Engineer: The target is an endonuclease from Clostridium, possibly a single domain of it.

Target sequence: MGKQRPKFNSFTKSAHTPEKTVNYETYIKELYVSNRLPMLEGYIKVEIMAFYKIPKSTSNKKRQQMLHNELRPDKKPDLDNIAKVICDSLNSIAYSDDKQIVSLSINKFYSEQPRVILKLNQI

Starting minibinder: RRRVGYISFGRRRIRAENIDPEEFEELFRELIEEEDEDEDEDEAARPAGAAVLDEDGRFTVFLLLPLLQ

The two are predicted to dock like this:
Amino acid sequence: MGKQRPKFNSFTKSAHTPEKTVNYETYIKELYVSNRLPMLEGYIKVEIMAFYKIPKSTSNKKRQQMLHNELRPDKKPDLDNIAKVICDSLNSIAYSDDKQIVSLSINKFYSEQPRVILKLNQI
Amino acid sequence: RRRVGYISFGRRRIRAENIDPEEFEELFRELIEEEDEDEDEDEAARPAGAAVLDEDGRFTVFLLLPLLQ
Repeated sequence: MGKQRPKFNSFTKSAHTPEKTVNYETYIKELYVSNRLPMLEGYIKVEIMAFYKIPKSTSNKKRQQMLHNELRPDKKPDLDNIAKVICDSLNSIAYSDDKQIVSLSINKFYSEQPRVILKLNQI
Repeated sequence: RRRVGYISFGRRRIRAENIDPEEFEELFRELIEEEDEDEDEDEAARPAGAAVLDEDGRFTVFLLLPLLQ
């Protein structure tokens, strides 16, 4: 039972098109493996920080508020979707079973460099 | 036991000793911010991951991902 596009056993009927989600999942798996990151045993805490792009047209005052977390992103992608994709992608990669995740937090921020930073802690 | 961490940029690995997870996280963030455009010495080292092992044998892992649109 593998995670392959033609033989997917986990099939979602959500409103979203799964193709983009599948490509992102594959990227995460490959990144974890290629960086030779360890498989974690035991209880795991997961923290996800999603950094959204500050529009180029943003005034300098507003940009500073964004960088100091006085203004937060109110736009897509949704945090619950990000968390689900990341945690599902790392199943059998970073941990044997995502039931090992006993704490999960995810937050939205603005940044000049849009990105996601993932932190996994063994507790 | 020593605290040991590494940061991986494709085929490169940077090792740090006697570093706690907070200092290691700061190092990781600084290194990924130095990956600016036009820094083409390591065209294969775009993705970033890091792991540090504490004195109790527990890992902290960091991974840099793009934000999905």

Analyst: All structures and binding effects here are computed predictions, so experiments might show otherwise.

Engineer: Would the F9L variant be expected to bind less well than the starting design, our baseline?

Analyst: No, comparable binding is predicted, and the baseline stays. Neither phenylalanine nor leucine at this position in the binder's first strand keeps steady contact with the target.

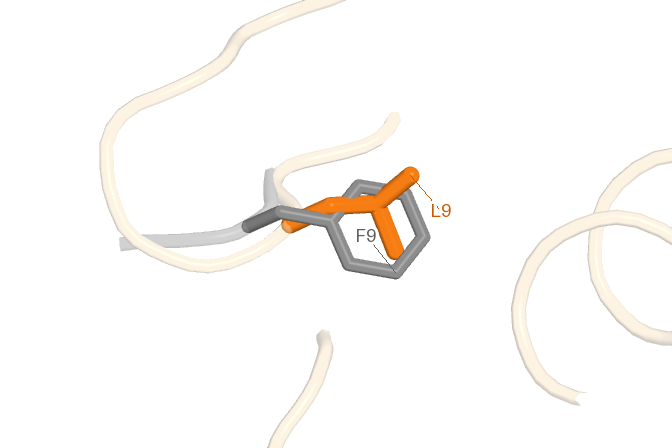
F9L, with the old side chain gray and the new one orange; target residues, blue in close-ups, are too distant to appear here. These views use one predicted model apiece and draw its polar contacts as dashes; the discussion ignores those that don't recur across predictions.

Engineer: Is the L65F variant a weaker or stronger predicted partner?

Analyst: Apparently neither, so leucine stays. In the binder's fourth strand, Leu65 rests against target Ile28, Ile86 and Val116, pairing backbones with Val116. Phenylalanine keeps all this and also reaches target Tyr24 and Leu31, suggesting that this hydrophobic patch accepts extra bulk without rewarding it.

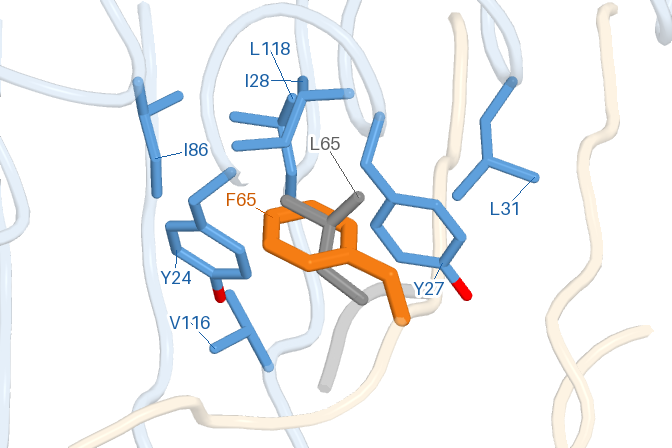
L65F among target Tyr24, Ile28, Leu31, Ile86 and Val116.

Engineer: Would L63I tighten or loosen the modelled grip?

Analyst: Neither, likely, and the baseline holds. This fourth-strand position keeps its contact and backbone hydrogen bond with target Leu118, while trading target Leu31 for Tyr32 and Leu37. Binder Glu33 also gains a salt bridge to target Arg115, with no evident net benefit.

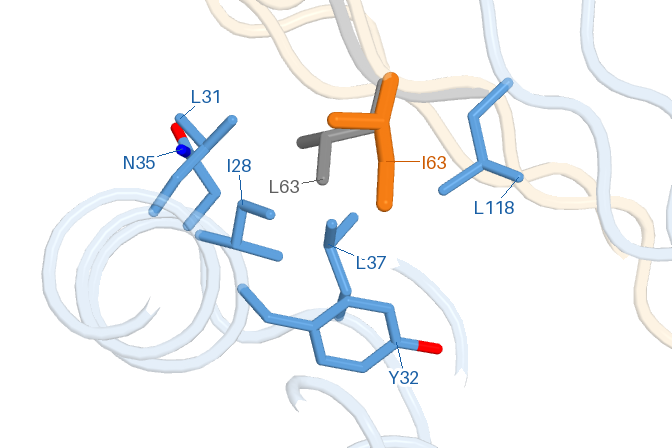
L63I beside target Leu31, Tyr32, Leu37 and Leu118.

Engineer: Does G49A strengthen predicted binding?

Analyst: Yes, greatly, and it enters the baseline. In the binder's third strand, Gly49 only grazes target Asn35 and Leu37, whereas alanine settles against Asn35. Binder Ile32 gains target Ile117 and binder Leu65 gains target Tyr27, while binder Arg13 loses its proximity to the like-charged target Arg36. Some packing is lost elsewhere, but the added methyl may fill a gap and steady the strand.

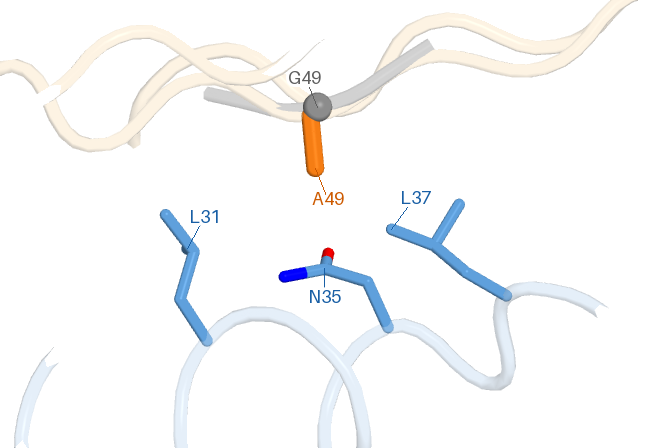
G49A near target Leu31, Asn35 and Leu37.

Engineer: Would poorer binding be expected from S8G with E25K?

Analyst: Yes, much weaker binding is predicted, so both are dropped. The binder's first strand loses the hydrogen bond from Ser8 to target Asn35, and its helix loses the salt bridge from Glu25 to target Lys119. Neither replacement makes a lasting contact, and this step cannot apportion the blame.

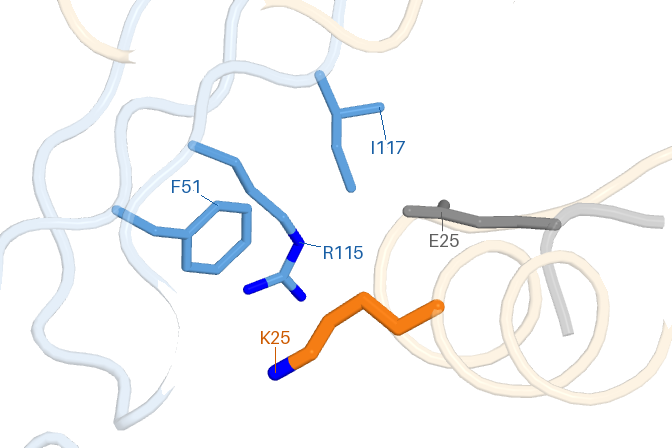
E25K with target Phe51, Arg115 and Ile117, the old binder overlaid on the new pose.

Engineer: Does I32E make a weaker or stronger predicted partner?

Analyst: Far weaker, it appears, so isoleucine stays. Ile32, on the binder's helix, leans on target Ile117, while glutamate instead forms a salt bridge with target Arg115. Binder Ser8 also loses its bond to target Asn35. The new charge pair seemingly cannot repay those losses.

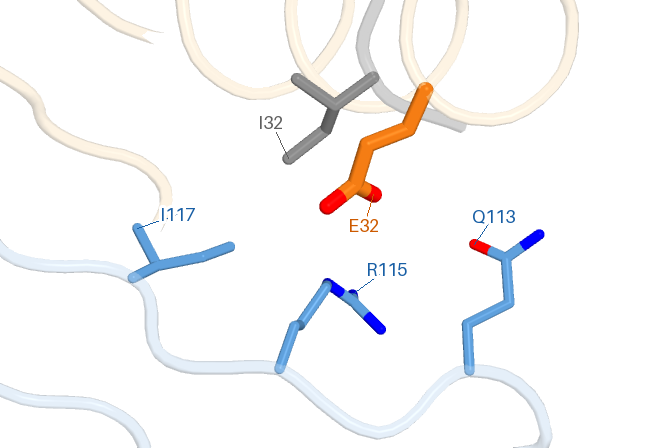
I32E near target Gln113, Arg115 and Ile117.

Engineer: Would F62Y tighten or loosen the computed grip?

Analyst: Loosen it considerably, and the baseline stands. Either ring at this fourth-strand position lies against target Lys119. Binder Arg13 again approaches target Arg36, but binder Ala49 and Leu63 gain target Leu37, so the contacts don't clearly explain the hydroxyl's cost.

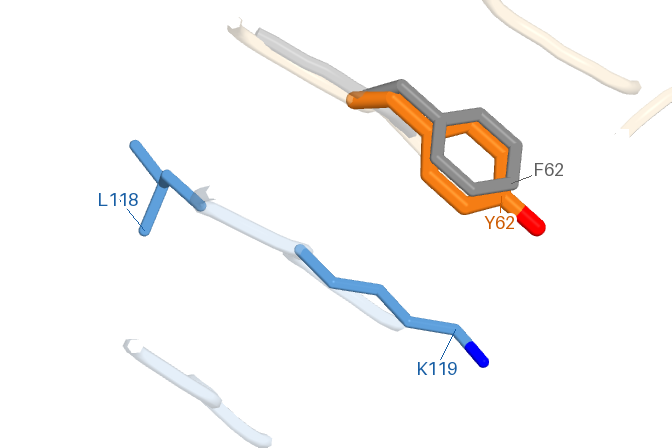
F62Y with target Leu118 and Lys119, the old binder overlaid on the new pose.

Engineer: Is A48E with L65R expected to strengthen binding?

Analyst: No, predicted binding gets far weaker, and neither is kept. The variant cannot be placed reliably, so its contacts are unknown. Binder Ala48, in the third strand, only brushes target Leu31, while binder Leu65 nestles among target Tyr27, Ile28, Ile86 and Val116. Burying arginine there is plausibly costly, though neither substitution is isolated.

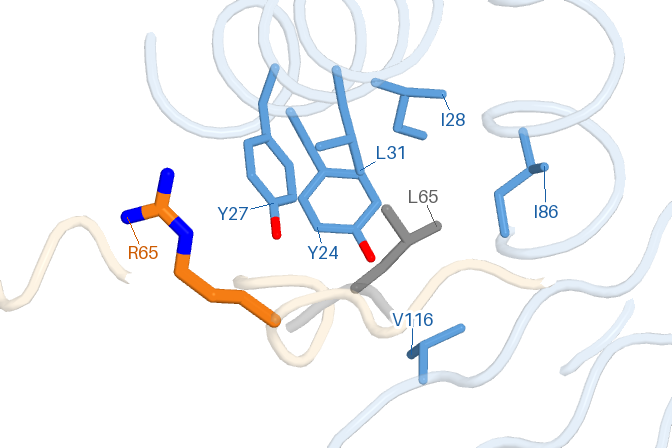
L65R among target Tyr27, Ile28, Ile86 and Val116.

Engineer: Would the variant with A51L and L63M be expected to bind less well than the baseline?

Analyst: Yes, weaker binding is predicted, so both are discarded. Binder Leu51, in the third strand, meets target Pro38, which alanine hardly reaches, and binder Met63 adds target Tyr32. However, binder Val61 loses target Tyr32, Leu37 and Pro38, so one or both new side chains may disturb their neighbour's fit.

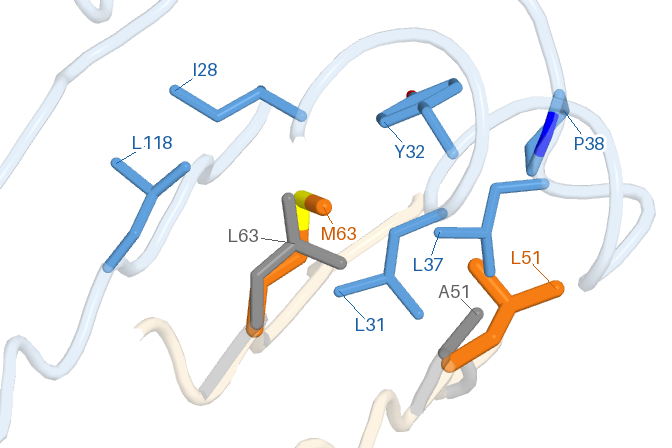
L63M and A51L with target Leu31, Tyr32, Leu37, Pro38 and Leu118.

Engineer: Is the variant with F62Y and L68A a weaker or stronger predicted partner?

Analyst: Far weaker, it appears, so neither is kept. In the binder's tail, Leu68 touches target Lys20 and Tyr24, while alanine retains only Tyr24. Binder Tyr62 lies against target Lys119, as phenylalanine does. F62Y alone is already very costly, so the effect of L68A is unclear.

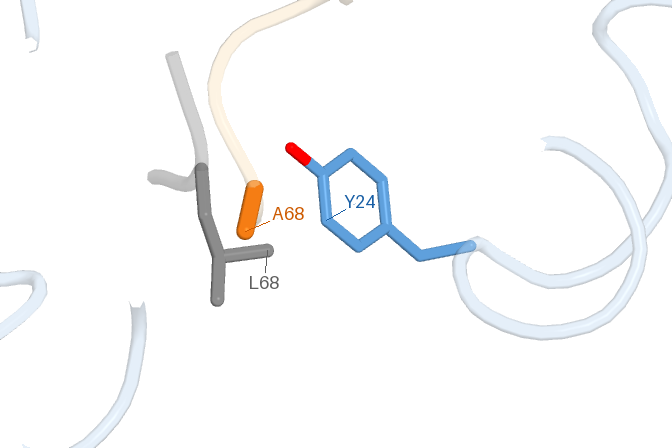
L68A with target Tyr24, the old binder overlaid on the new pose.

Engineer: Would A51F with G57S tighten or loosen the modelled grip?

Analyst: Tighten it, and both join G49A in the baseline. Binder Phe51 covers target Leu37 and Pro38, which alanine only skims. In the fourth strand, binder Ser57 scarcely meets target Gln122, just like glycine. Binder Arg29, Pro47 and Ala49 gain target Ile117, Leu31 and Leu37, respectively, though binder Thr60 loses its hydrogen bond to target Asn121. Better hydrophobic coverage could explain the gain, but the substitutions come together.

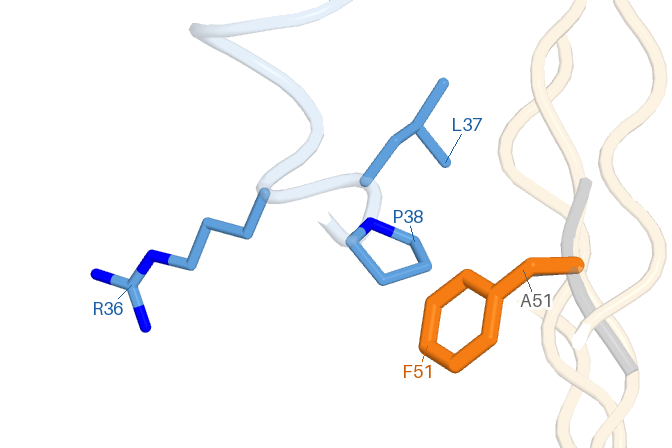
A51F beside target Arg36, Leu37 and Pro38.

Engineer: Does F51L with L67F strengthen predicted binding?

Analyst: No, it gets far weaker, and both are dropped. Binder Leu51 keeps target Pro38 but loses Leu37. In the binder's tail, Phe67 gives up target Val116 and reaches target Phe51 and Pro114. Either substitution could be responsible.

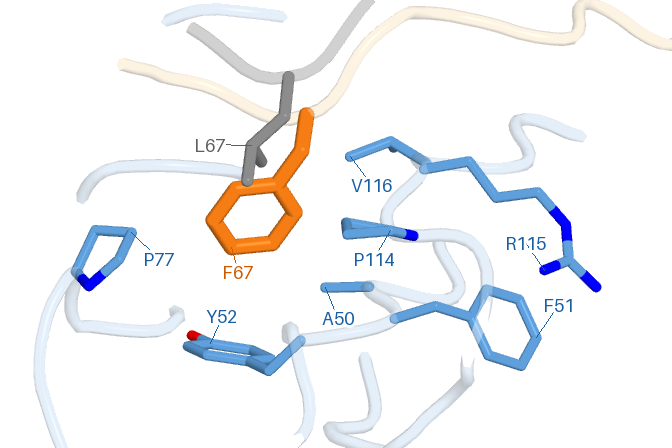
L67F with target Phe51, Tyr52, Pro77 and Arg115, the old binder overlaid on the new pose.

Engineer: Would poorer binding be expected from E25K alone?

Analyst: Yes, much weaker binding is predicted, so glutamate stays. Binder Lys25 touches target Met49, and the salt bridge to target Lys119 is gone. With binder Ser8 retained this time, the charge pairing looks important in itself.

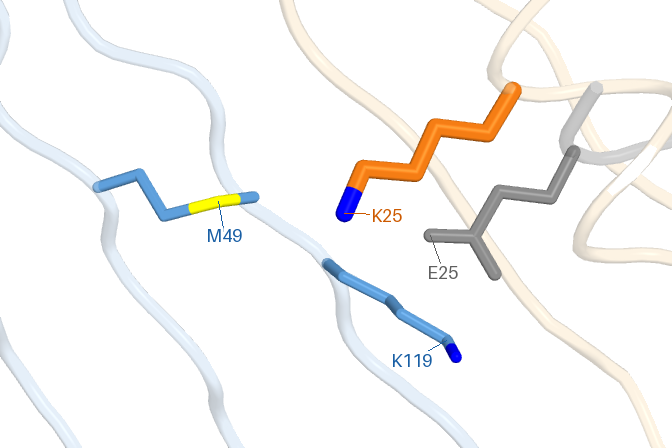
E25K near target Met49 and Lys119.

Engineer: Does F51L alone give a weaker or stronger predicted partner?

Analyst: Far weaker, it appears, so phenylalanine stays. Leucine reaches target Pro38 but misses Leu37, and binder Pro47, Ala49 and Val61 lose target Leu31, Leu37 and Tyr32, respectively. The ring probably supports the surrounding packing too.

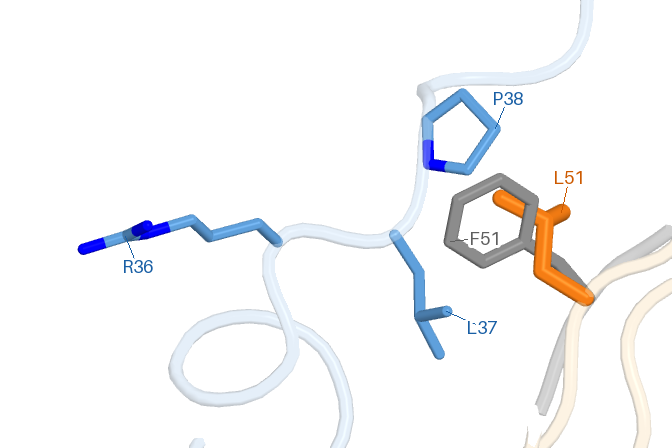
F51L beside target Arg36, Leu37 and Pro38.

Engineer: Would D36W tighten or loosen the computed grip?

Analyst: Neither, likely, and the baseline holds. Asp36, on the binder's helix, grazes target Gln113, while tryptophan lies against target Glu112 and Gln113. Covering this polar edge seems to offer little.

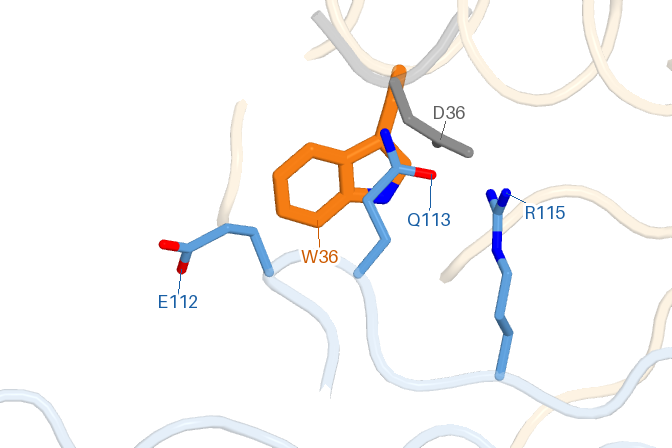
D36W near target Glu112, Gln113 and Arg115.

Engineer: Does L63K strengthen predicted binding?

Analyst: No, it gets far weaker, so leucine stays. Binder Leu63 sits among target Leu31, Leu37 and Leu118. The lysine variant has no reliable placement, but since isoleucine is tolerated, burying a charge is the likely problem.

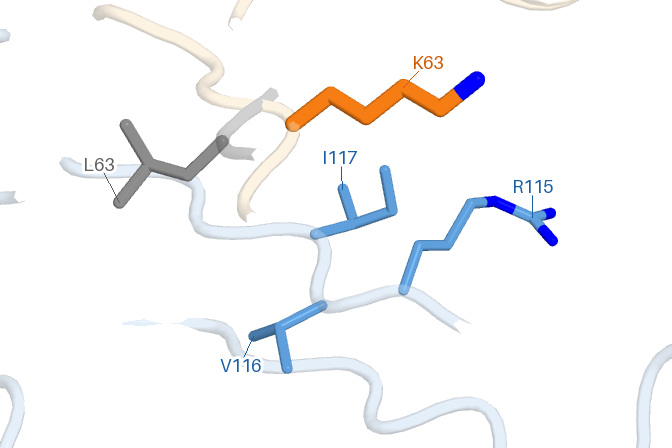
L63K with target Arg115, Val116 and Ile117, the old binder overlaid on the new pose.

Engineer: Which design is best overall?

Analyst: The one with G49A, A51F and G57S, predicted to bind far better than the start, with a confidently modelled interface: RRRVGYISFGRRRIRAENIDPEEFEELFRELIEEEDEDEDEDEAARPAAAFVLDEDSRFTVFLLLPLLQ

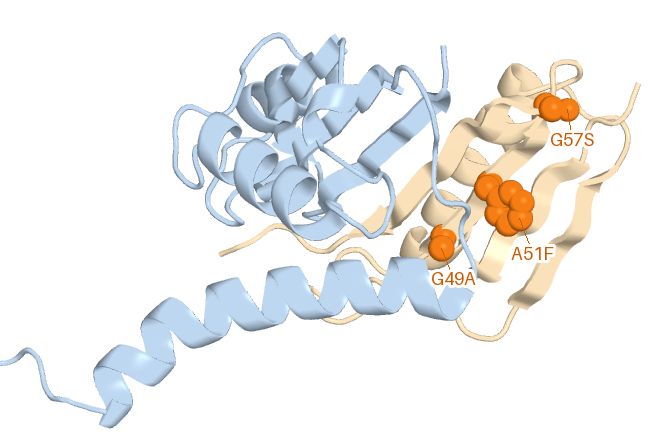
The final complex, target pale blue and binder pale orange, with side chains that differ from the start as orange spheres.

Engineer: What does this target want from a binder?

Analyst: The predictions favor a binder strand whose Phe59, Val61, Leu63 and Leu65 pair backbones with target Gln122, Leu120, Leu118 and Val116 while presenting hydrophobic side chains. Alongside it, they favor binder Ala49 against target Asn35 and binder Phe51 over target Leu37 and Pro38. On the binder's helix, they favor acidic Glu25 facing target Lys119 and hydrophobic Ile32 on target Ile117. They disfavor lysine at binder positions 25 and 63, glutamate at 32, leucine at 51, tyrosine at 62 and possibly a charge at 65. Extra bulk at 36 or 65 brings no predicted gain.